This site poses a mixed chemical problem: a binder has to cover greasy leucine and tryptophan side chains on the target's strands while also accommodating a polar, glycine-rich loop with exposed backbone. The target is a DUF5348 domain-containing protein from Eubacteriales, and the binder is a nanobody. Nothing here is measured: the structures are predicted, and every effect on binding reflects how a model rates the interface.

Target sequence: MKKALQIEYEPERDRLTLDGWDIHCGQPLEVLLPDQLNGGTWREISIEYSYAKGWYIPGHQEVNPIGLWAREREV

Starting nanobody, numbered sequentially rather than by an antibody scheme: QVQLQESGGGLVQPGGSLRLSCAASGRTSGIVYMSWFRQAPGKEREFVAVAGSNNFPIFYADSVQGRFTVSRDDAKNTVYLQMNSLKPEDTAVYYCAIIILRSDGSLEWYWGQGTQVTVSA

Predicted starting complex, target first:
Amino acid sequence: MKKALQIEYEPERDRLTLDGWDIHCGQPLEVLLPDQLNGGTWREISIEYSYAKGWYIPGHQEVNPIGLWAREREV
Amino acid sequence: QVQLQESGGGLVQPGGSLRLSCAASGRTSGIVYMSWFRQAPGKEREFVAVAGSNNFPIFYADSVQGRFTVSRDDAKNTVYLQMNSLKPEDTAVYYCAIIILRSDGSLEWYWGQGTQVTVSA
């Protein structure tokens, strides 16, 4: 069952977590992003890391992943 | 049931300022995004600004970037739009909109009735 939770950051480990589990680069997630037509929508994304930016979402680099509502992709 | 009440619209001269407010009441648990849209006569409604919880993330339409500031007071379930350096093309009905994420994962959308902003000499 997909449950939506906010992405958390553990600064001591420099890790993002969802429901207490580490999020890995390339792991597919759905996040609730602002949508300029409807005010918000679930989008399938992955989270990546670069030394210049830290944790980010490709294609949505203006959005910090920390605090976004996310859920595992349903299969 | 959620109700949205916009206020703060009015008539202003070019270069002037206005501050809009929108308060949400009712079943407001789970508000994720609070947004401003606007619709000028004869045009489609367009996005203006959005604020997430605790004022993050924040985005603006290109046409208002640098002139408008959106902010939220989450304790009051209220979003604000500070509009500076107003231009005649900012004339429109401004709508508040919110997205609520319910505990079952469903999204609910609510729109206000709008407040008129008129910028003319």

At the start, the binder's CDR1 and CDR2 meet the target around Leu32 and Pro34, while CDR3 reaches target Trp42, Trp69 and the Asn38–Gly40 loop. All changes are to the binder, and each step builds on the best design so far.

## Step 1: CDR1 and CDR3

With Tyr33Phe/Gly105Ser/Trp109Phe, predicted binding is stronger. Phe33 gives up tyrosine's hydrogen bond to the target's Leu32 backbone, but still covers Leu32, Leu33 and Pro34 and adds Gly40. Where glycine only grazed the target, Ser105 hydrogen-bonds to the backbone of target Lys2 and Ala4, and through its own backbone to Arg71. Phe109 keeps target Asn38 but loses Gly39. Serine's new bonds may explain the gain, though no change is tested alone. All three carry forward.

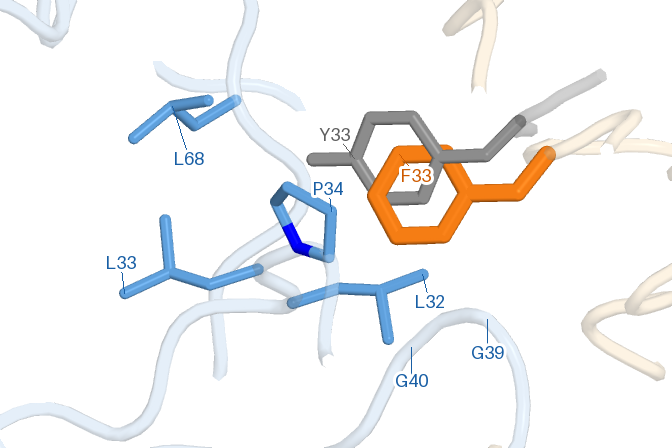
Tyr33Phe beside target Leu32, Leu33 and Pro34, with the old side chain gray, the new one orange and target residues blue. Dashes in these pictures mark polar contacts in a single prediction; some don't hold up in repeat predictions, and the text doesn't count them.

## Step 2: positions 32, 53 and 109

Val32Thr/Ser53Gly/Phe109Trp leaves predicted binding about the same. Thr32, shaped like valine, still touches target Leu32 and Trp69, and position 53 stays out of contact. Trp109 adds hydrogen bonds to the target backbone at Asn38 and Gly40, without net benefit. The changes are dropped.

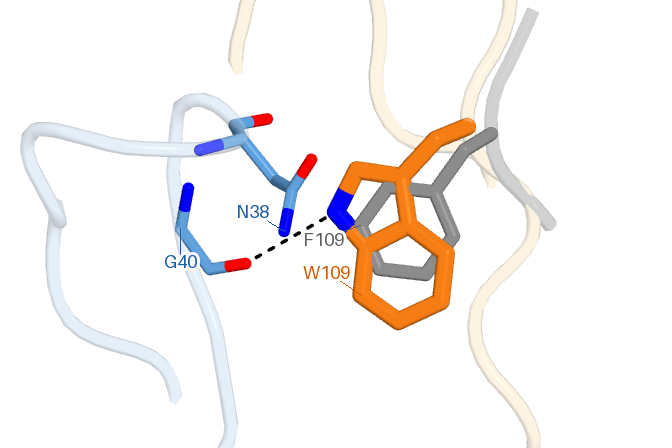
Phe109Trp with target Asn38 and Gly40.

## Step 3: positions 59 and 105

The modelled interface holds level with Phe59Leu/Ser105Gln, so neither is kept. Leu59 reaches target Pro34, where phenylalanine currently has no steady partner. Gln105 retains the bond to target Ala4 but loses those to Lys2 and Arg71, so gains and losses may cancel.

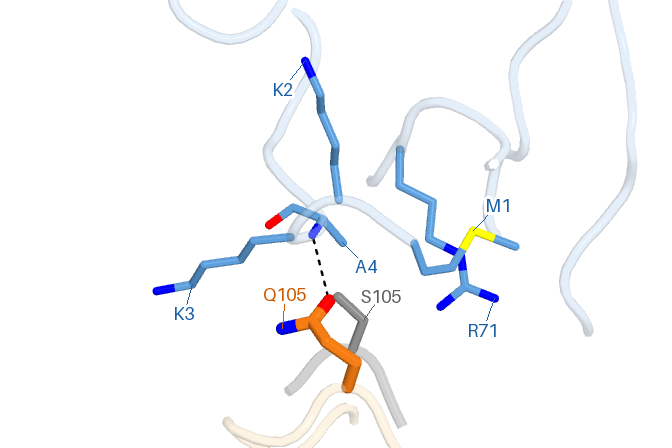
Ser105Gln near target Lys2, Lys3, Ala4 and Arg71.

## Step 4: within CDR3

Leu101Phe/Ser105Ala/Leu107Ile is computed to be unfavorable and is set aside. The larger Phe101 adds target Ala4 and Leu32, but Ala105, lacking a hydroxyl, makes none of serine's hydrogen bonds, and Ile107 loses target Leu32. The binder also shifts, pulling its Phe33 off target Pro34 and Gly40.

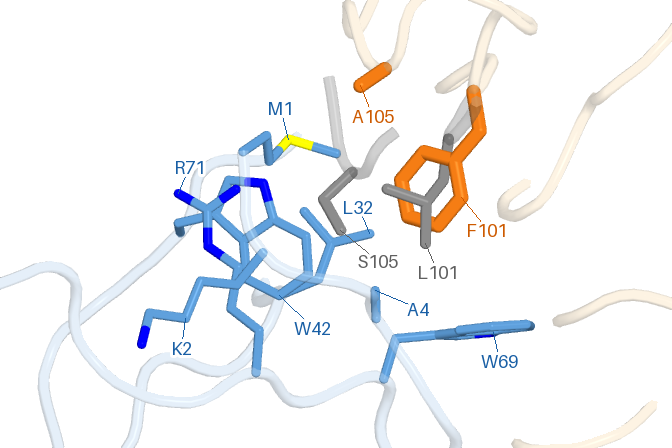
Leu101Phe and Ser105Ala amid target Lys2, Ala4, Trp42 and Trp69.

## Step 5: swapping hydrophobes

Phe56Leu/Ile99Phe/Phe109Ile is inferior by the score, and the model cannot place it reliably. In the best design so far, Phe56 covers target Leu33, Pro34 and Leu68, while Ile99 and Phe109 lie along the target's Asn38–Gly40 loop. All replacements are hydrophobic, which suggests that shape matters too.

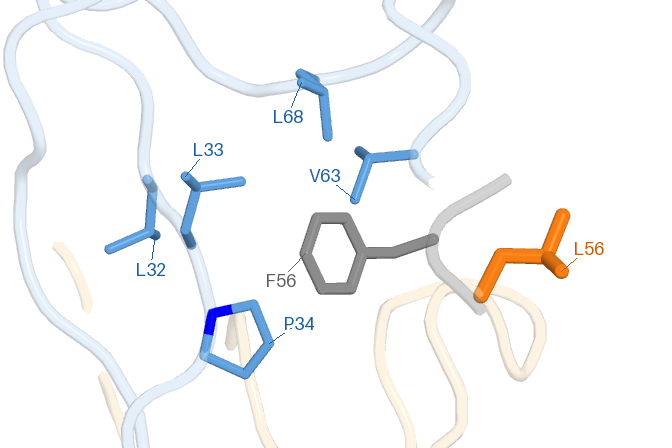
Phe56Leu, laid onto the earlier pose, with target Leu33, Pro34 and Leu68.

## Step 6: positions 33 and 107

With Phe33Ala/Leu107Phe, the modelled interface deteriorates sharply and no dependable binding geometry emerges. Alanine removes the ring covering target Leu32 through Pro34, while phenylalanine adds bulk where leucine fits against target Leu32 and Trp42. Either could be responsible.

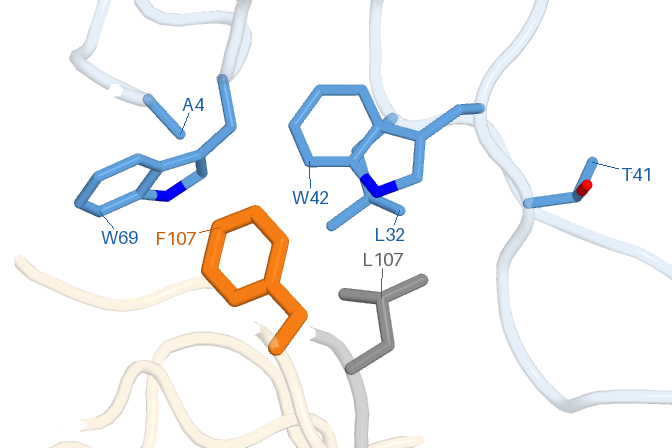
Leu107Phe next to target Leu32, Thr41 and Trp42.

## Step 7: ring side chains

Phe33Trp/Asn54His/Phe59Tyr is predicted to bind more weakly. Trp33 keeps target Leu32 through Pro34 but loses Gly40, and His54 finds no steady partner. Tyr59 gains a hydrogen bond to the target's Asn64 backbone, yet binder Val32 leaves target Leu32. The larger indole may seat less well, and Phe33 stays.

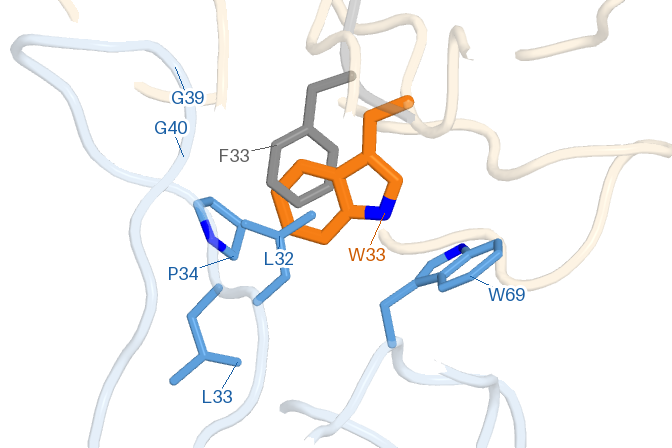
Phe33Trp with target Leu32, Leu33, Pro34 and Gly40.

## Step 8: positions 32 and 107

Predicted binding is weaker for Val32Pro/Leu107Arg, which is discarded. Pro32 preserves valine's contacts with target Leu32 and Trp69. Arg107 trades packing against target Leu32 and Trp42 for a hydrogen bond to the Gly40 backbone, probably a poor exchange on a nonpolar patch. Binder Phe37 also loses target Leu37 through Gly39.

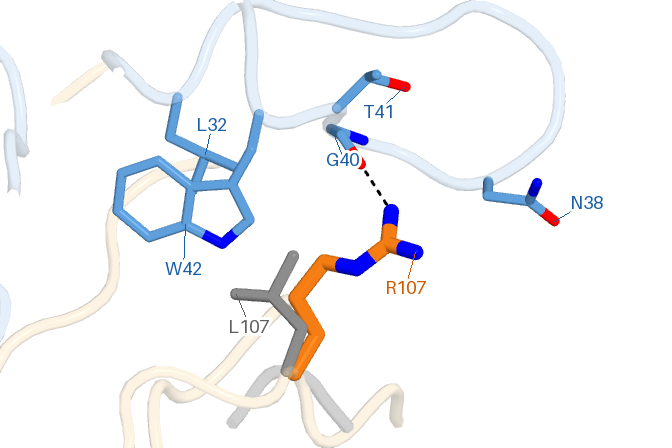
Leu107Arg near target Leu32, Gly40 and Trp42.

## Step 9: positions 33, 107 and 109

Phe33Trp/Leu107Gln/Phe109Tyr is computed to be unfavorable and is not retained. Trp33 again lacks target Gly40. Gln107 hydrogen-bonds to target Trp42 in place of leucine's packing, and Tyr109 bonds to the target's Gly40 backbone. The new polar contacts apparently do not repay the lost nonpolar ones.

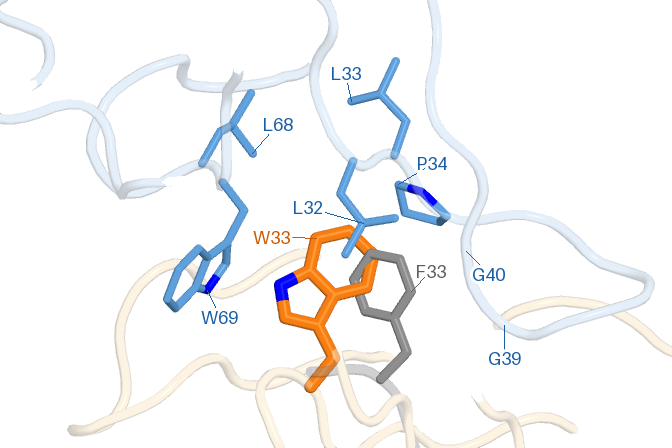
Phe33Trp against target Leu32, Leu33 and Pro34, near Gly39 and Gly40.

## Step 10: positions 33 and 56

Phe33Arg/Phe56Gln is far inferior by the score, and its placement is uncertain. Both original rings rest on target Leu33 and Pro34. Flexible, polar side chains are costly to bury and presumably cover that surface poorly.

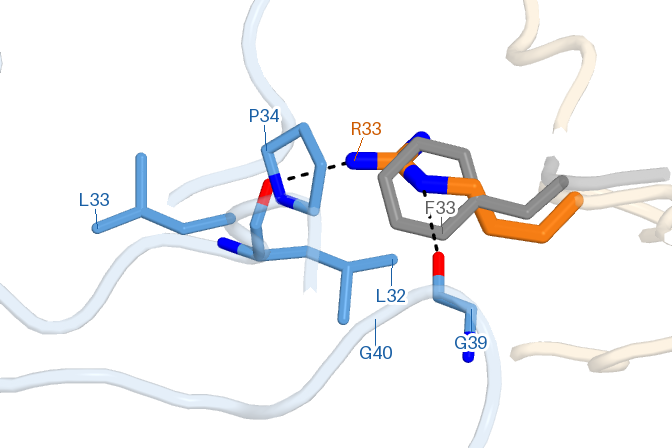
Phe33Arg beside target Leu32, Leu33 and Pro34.

## Step 11: positions 33, 56 and 107

For Phe33Ser/Phe56His/Leu107Phe, predicted binding is much weaker, again without a trustworthy complex. Serine is small and histidine more polar than phenylalanine, so both likely reduce greasy cover over target Leu33 and Pro34. Phe107 adds a further possible cause.

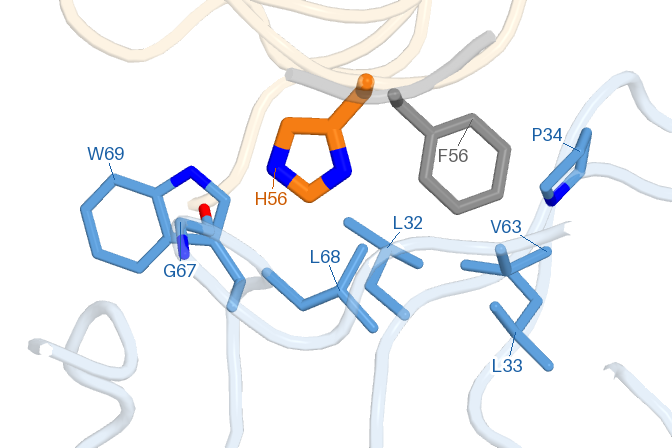
Phe56His, superposed on the earlier pose, with target Leu33, Pro34 and Leu68.

## Step 12: positions 29 and 53

With Ser29Phe/Ser53Trp, the modelled interface improves, and both changes carry forward. Neither position touches the target steadily before or after, so direct contacts do not explain this. Elsewhere, binder Phe33 gains target Gly39, binder Pro57 gains target Pro34, and Ser105 adds a side-chain hydrogen bond to target Arg71, hinting at a subtle reseating.

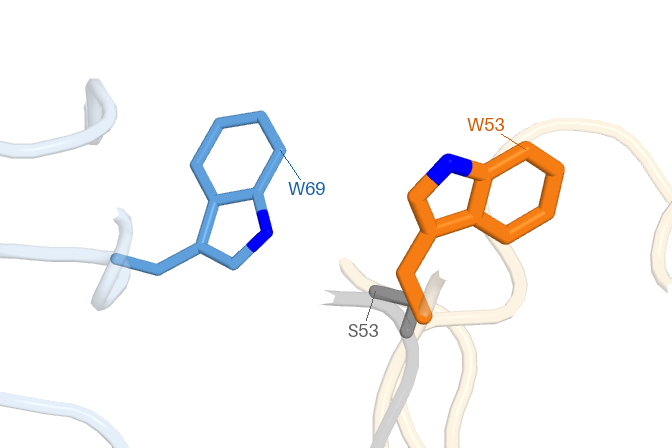
Ser53Trp and target Trp69.

## Step 13: CDR2 and CDR3

Ile58Lys/Ile99Val/Leu101Met is predicted to bind more tightly and becomes the best design so far. Lys58, like isoleucine, has no steady contact. The smaller Val99 keeps target Gly39 but releases Gly40, and flexible Met101 retains leucine's partners, target Ala4, Trp42 and Trp69. Binder Trp53 now lies against target Leu68 and hydrogen-bonds to the Gly67 backbone. That may account for the gain, though which change enables it is unresolved.

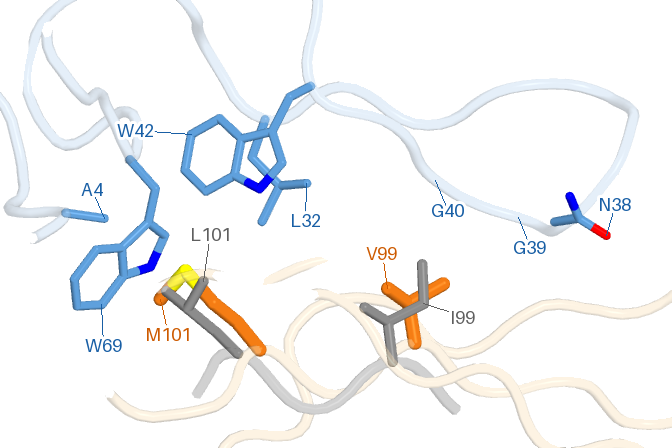
Leu101Met and Ile99Val with target Ala4, Gly39, Gly40, Trp42 and Trp69.

## Step 14: positions 32, 50 and 105

The modelled interface deteriorates greatly with Val32Ile/Val50Ile/Ser105Asn, so all are rejected. Ile32 adds target Trp69 and Ile50 keeps target Pro34. Asn105, however, touches only target Met1, giving up serine's bonds to Lys2, Trp42 and Arg71, while binder Trp53 loses target Gly67 and Leu68. Since glutamine is tolerated at 105 in step 3, size there is unlikely to be the whole explanation.

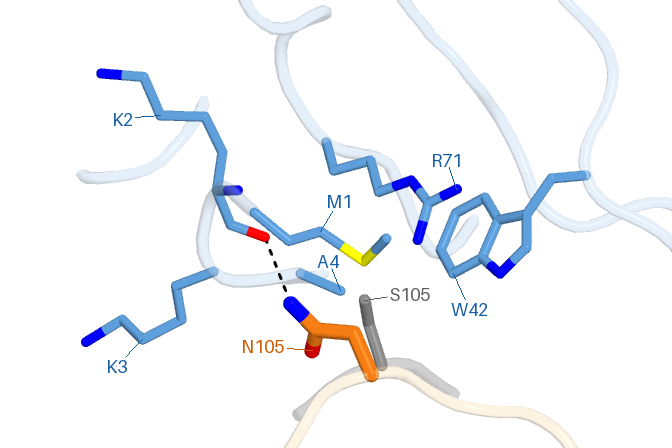
Ser105Asn among target Met1, Lys2, Trp42 and Arg71.

## Step 15: positions 35 and 105

Ser35Asn/Ser105Thr is computed to be neutral and is not adopted. Asn35 hydrogen-bonds to the backbone of target Gly39, which serine merely brushes. Thr105 loses the bond to target Lys2 but still bonds to Trp42 and Arg71, plausibly because it conserves the hydroxyl.

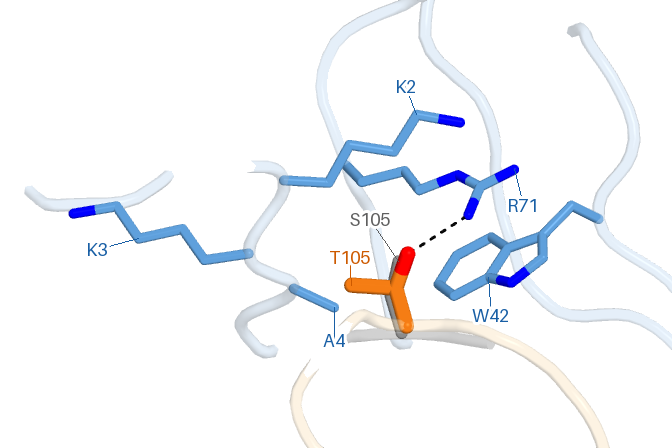
Ser105Thr with target Lys2, Ala4, Trp42 and Arg71.

## Step 16: CDR1 and CDR2

Val32Ser/Phe33Arg/Trp53Pro is predicted to bind far more weakly, and the model settles on no clear pose. It replaces two hydrophobes on target Leu32 with polar residues, and proline cannot supply the indole's hydrogen bond to target Gly67 or its reach across Leu68 and Trp69.

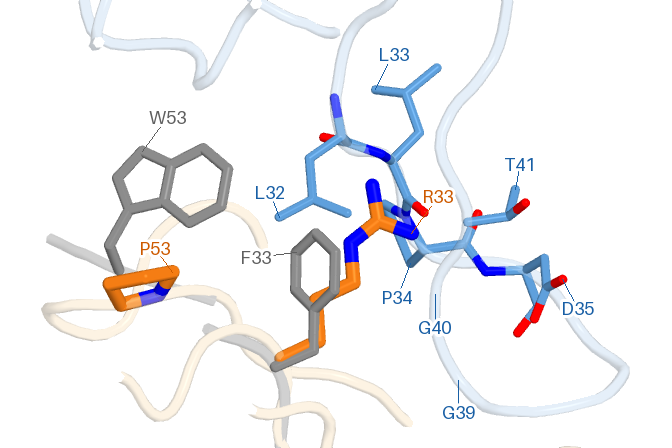
Phe33Arg and Trp53Pro, laid onto the earlier pose, near target Leu32, Leu33 and Pro34.

## Step 17: positions 50, 59 and 101

Val50Leu/Phe59Asn/Met101Ala is computed to be strongly unfavorable. Leu50 keeps target Pro34. Asn59 exchanges the ring's current contacts with target Pro34, Glu62 and Val63 for a hydrogen bond to Gln36. Short Ala101 reaches target Trp69 but no longer Ala4 or Trp42. Lost packing at both sites is the likely cost.

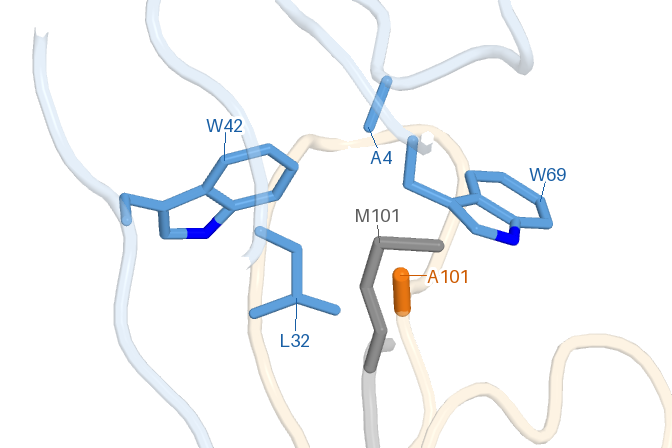
Met101Ala with target Ala4, Trp42 and Trp69.

## Step 18: positions 33, 107 and 109

Predicted binding is much weaker with Phe33Ile/Leu107Lys/Phe109Tyr, and no reliable complex forms in the model. Isoleucine lacks the flat face that Phe33 offers target Leu32 through Pro34, and lysine brings a charge where Leu107 meets target Leu32, Thr41 and Trp42. Tyr109 still allows a pose in step 9, making the other two likelier causes.

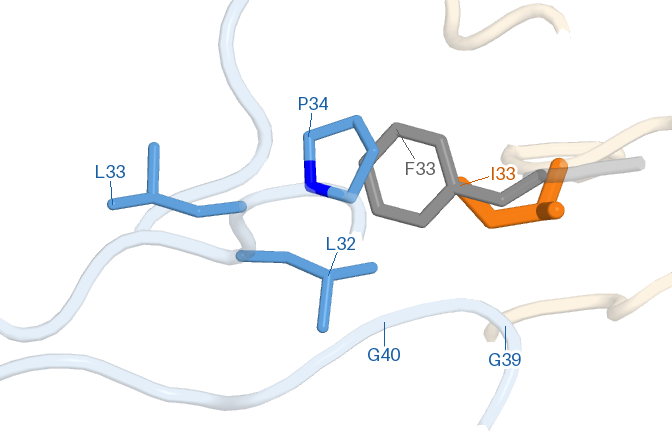
Phe33Ile beside target Leu32, Leu33, Pro34 and Gly40.

## What the predictions favor

The best design overall comes from step 13 and carries the changes of steps 1, 12 and 13. It is far superior to the start by the score, with a confidently modelled interface.

Final sequence: QVQLQESGGGLVQPGGSLRLSCAASGRTFGIVFMSWFRQAPGKEREFVAVAGWNNFPKFYADSVQGRFTVSRDDAKNTVYLQMNSLKPEDTAVYYCAIVIMRSDSSLEFYWGQGTQVTVSA

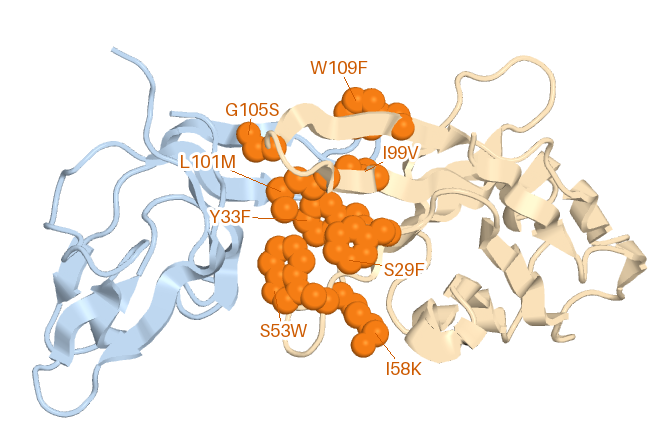
The final complex, with the target pale blue, the binder pale orange and side chains that differ from the start as orange spheres.

Because the changes come in groups, preferences at single positions are inferences. The predictions favor aromatic cover of the target's Leu32–Pro34 stretch and nearby Val63 and Leu68, supplied by binder Phe33, Phe56 and Phe59, with valines at 32 and 50 alongside. Binder Trp53 extends that cover and bonds to the target's Gly67 backbone. Around target Trp42 they favor nonpolar side chains, Met101 and Leu107, plus a small hydroxyl at 105, serine or threonine, that can bond to target Arg71. Along the target's Gln36–Gly40 loop, binder Phe37, Val99 and Phe109 provide packing, and extra hydrogen bonds bring no evident gain.

The predictions argue against removing the ring at binder position 33 or 56, shrinking 101 to alanine, putting polar or charged residues at 107, and generally trading nonpolar packing for an isolated hydrogen bond.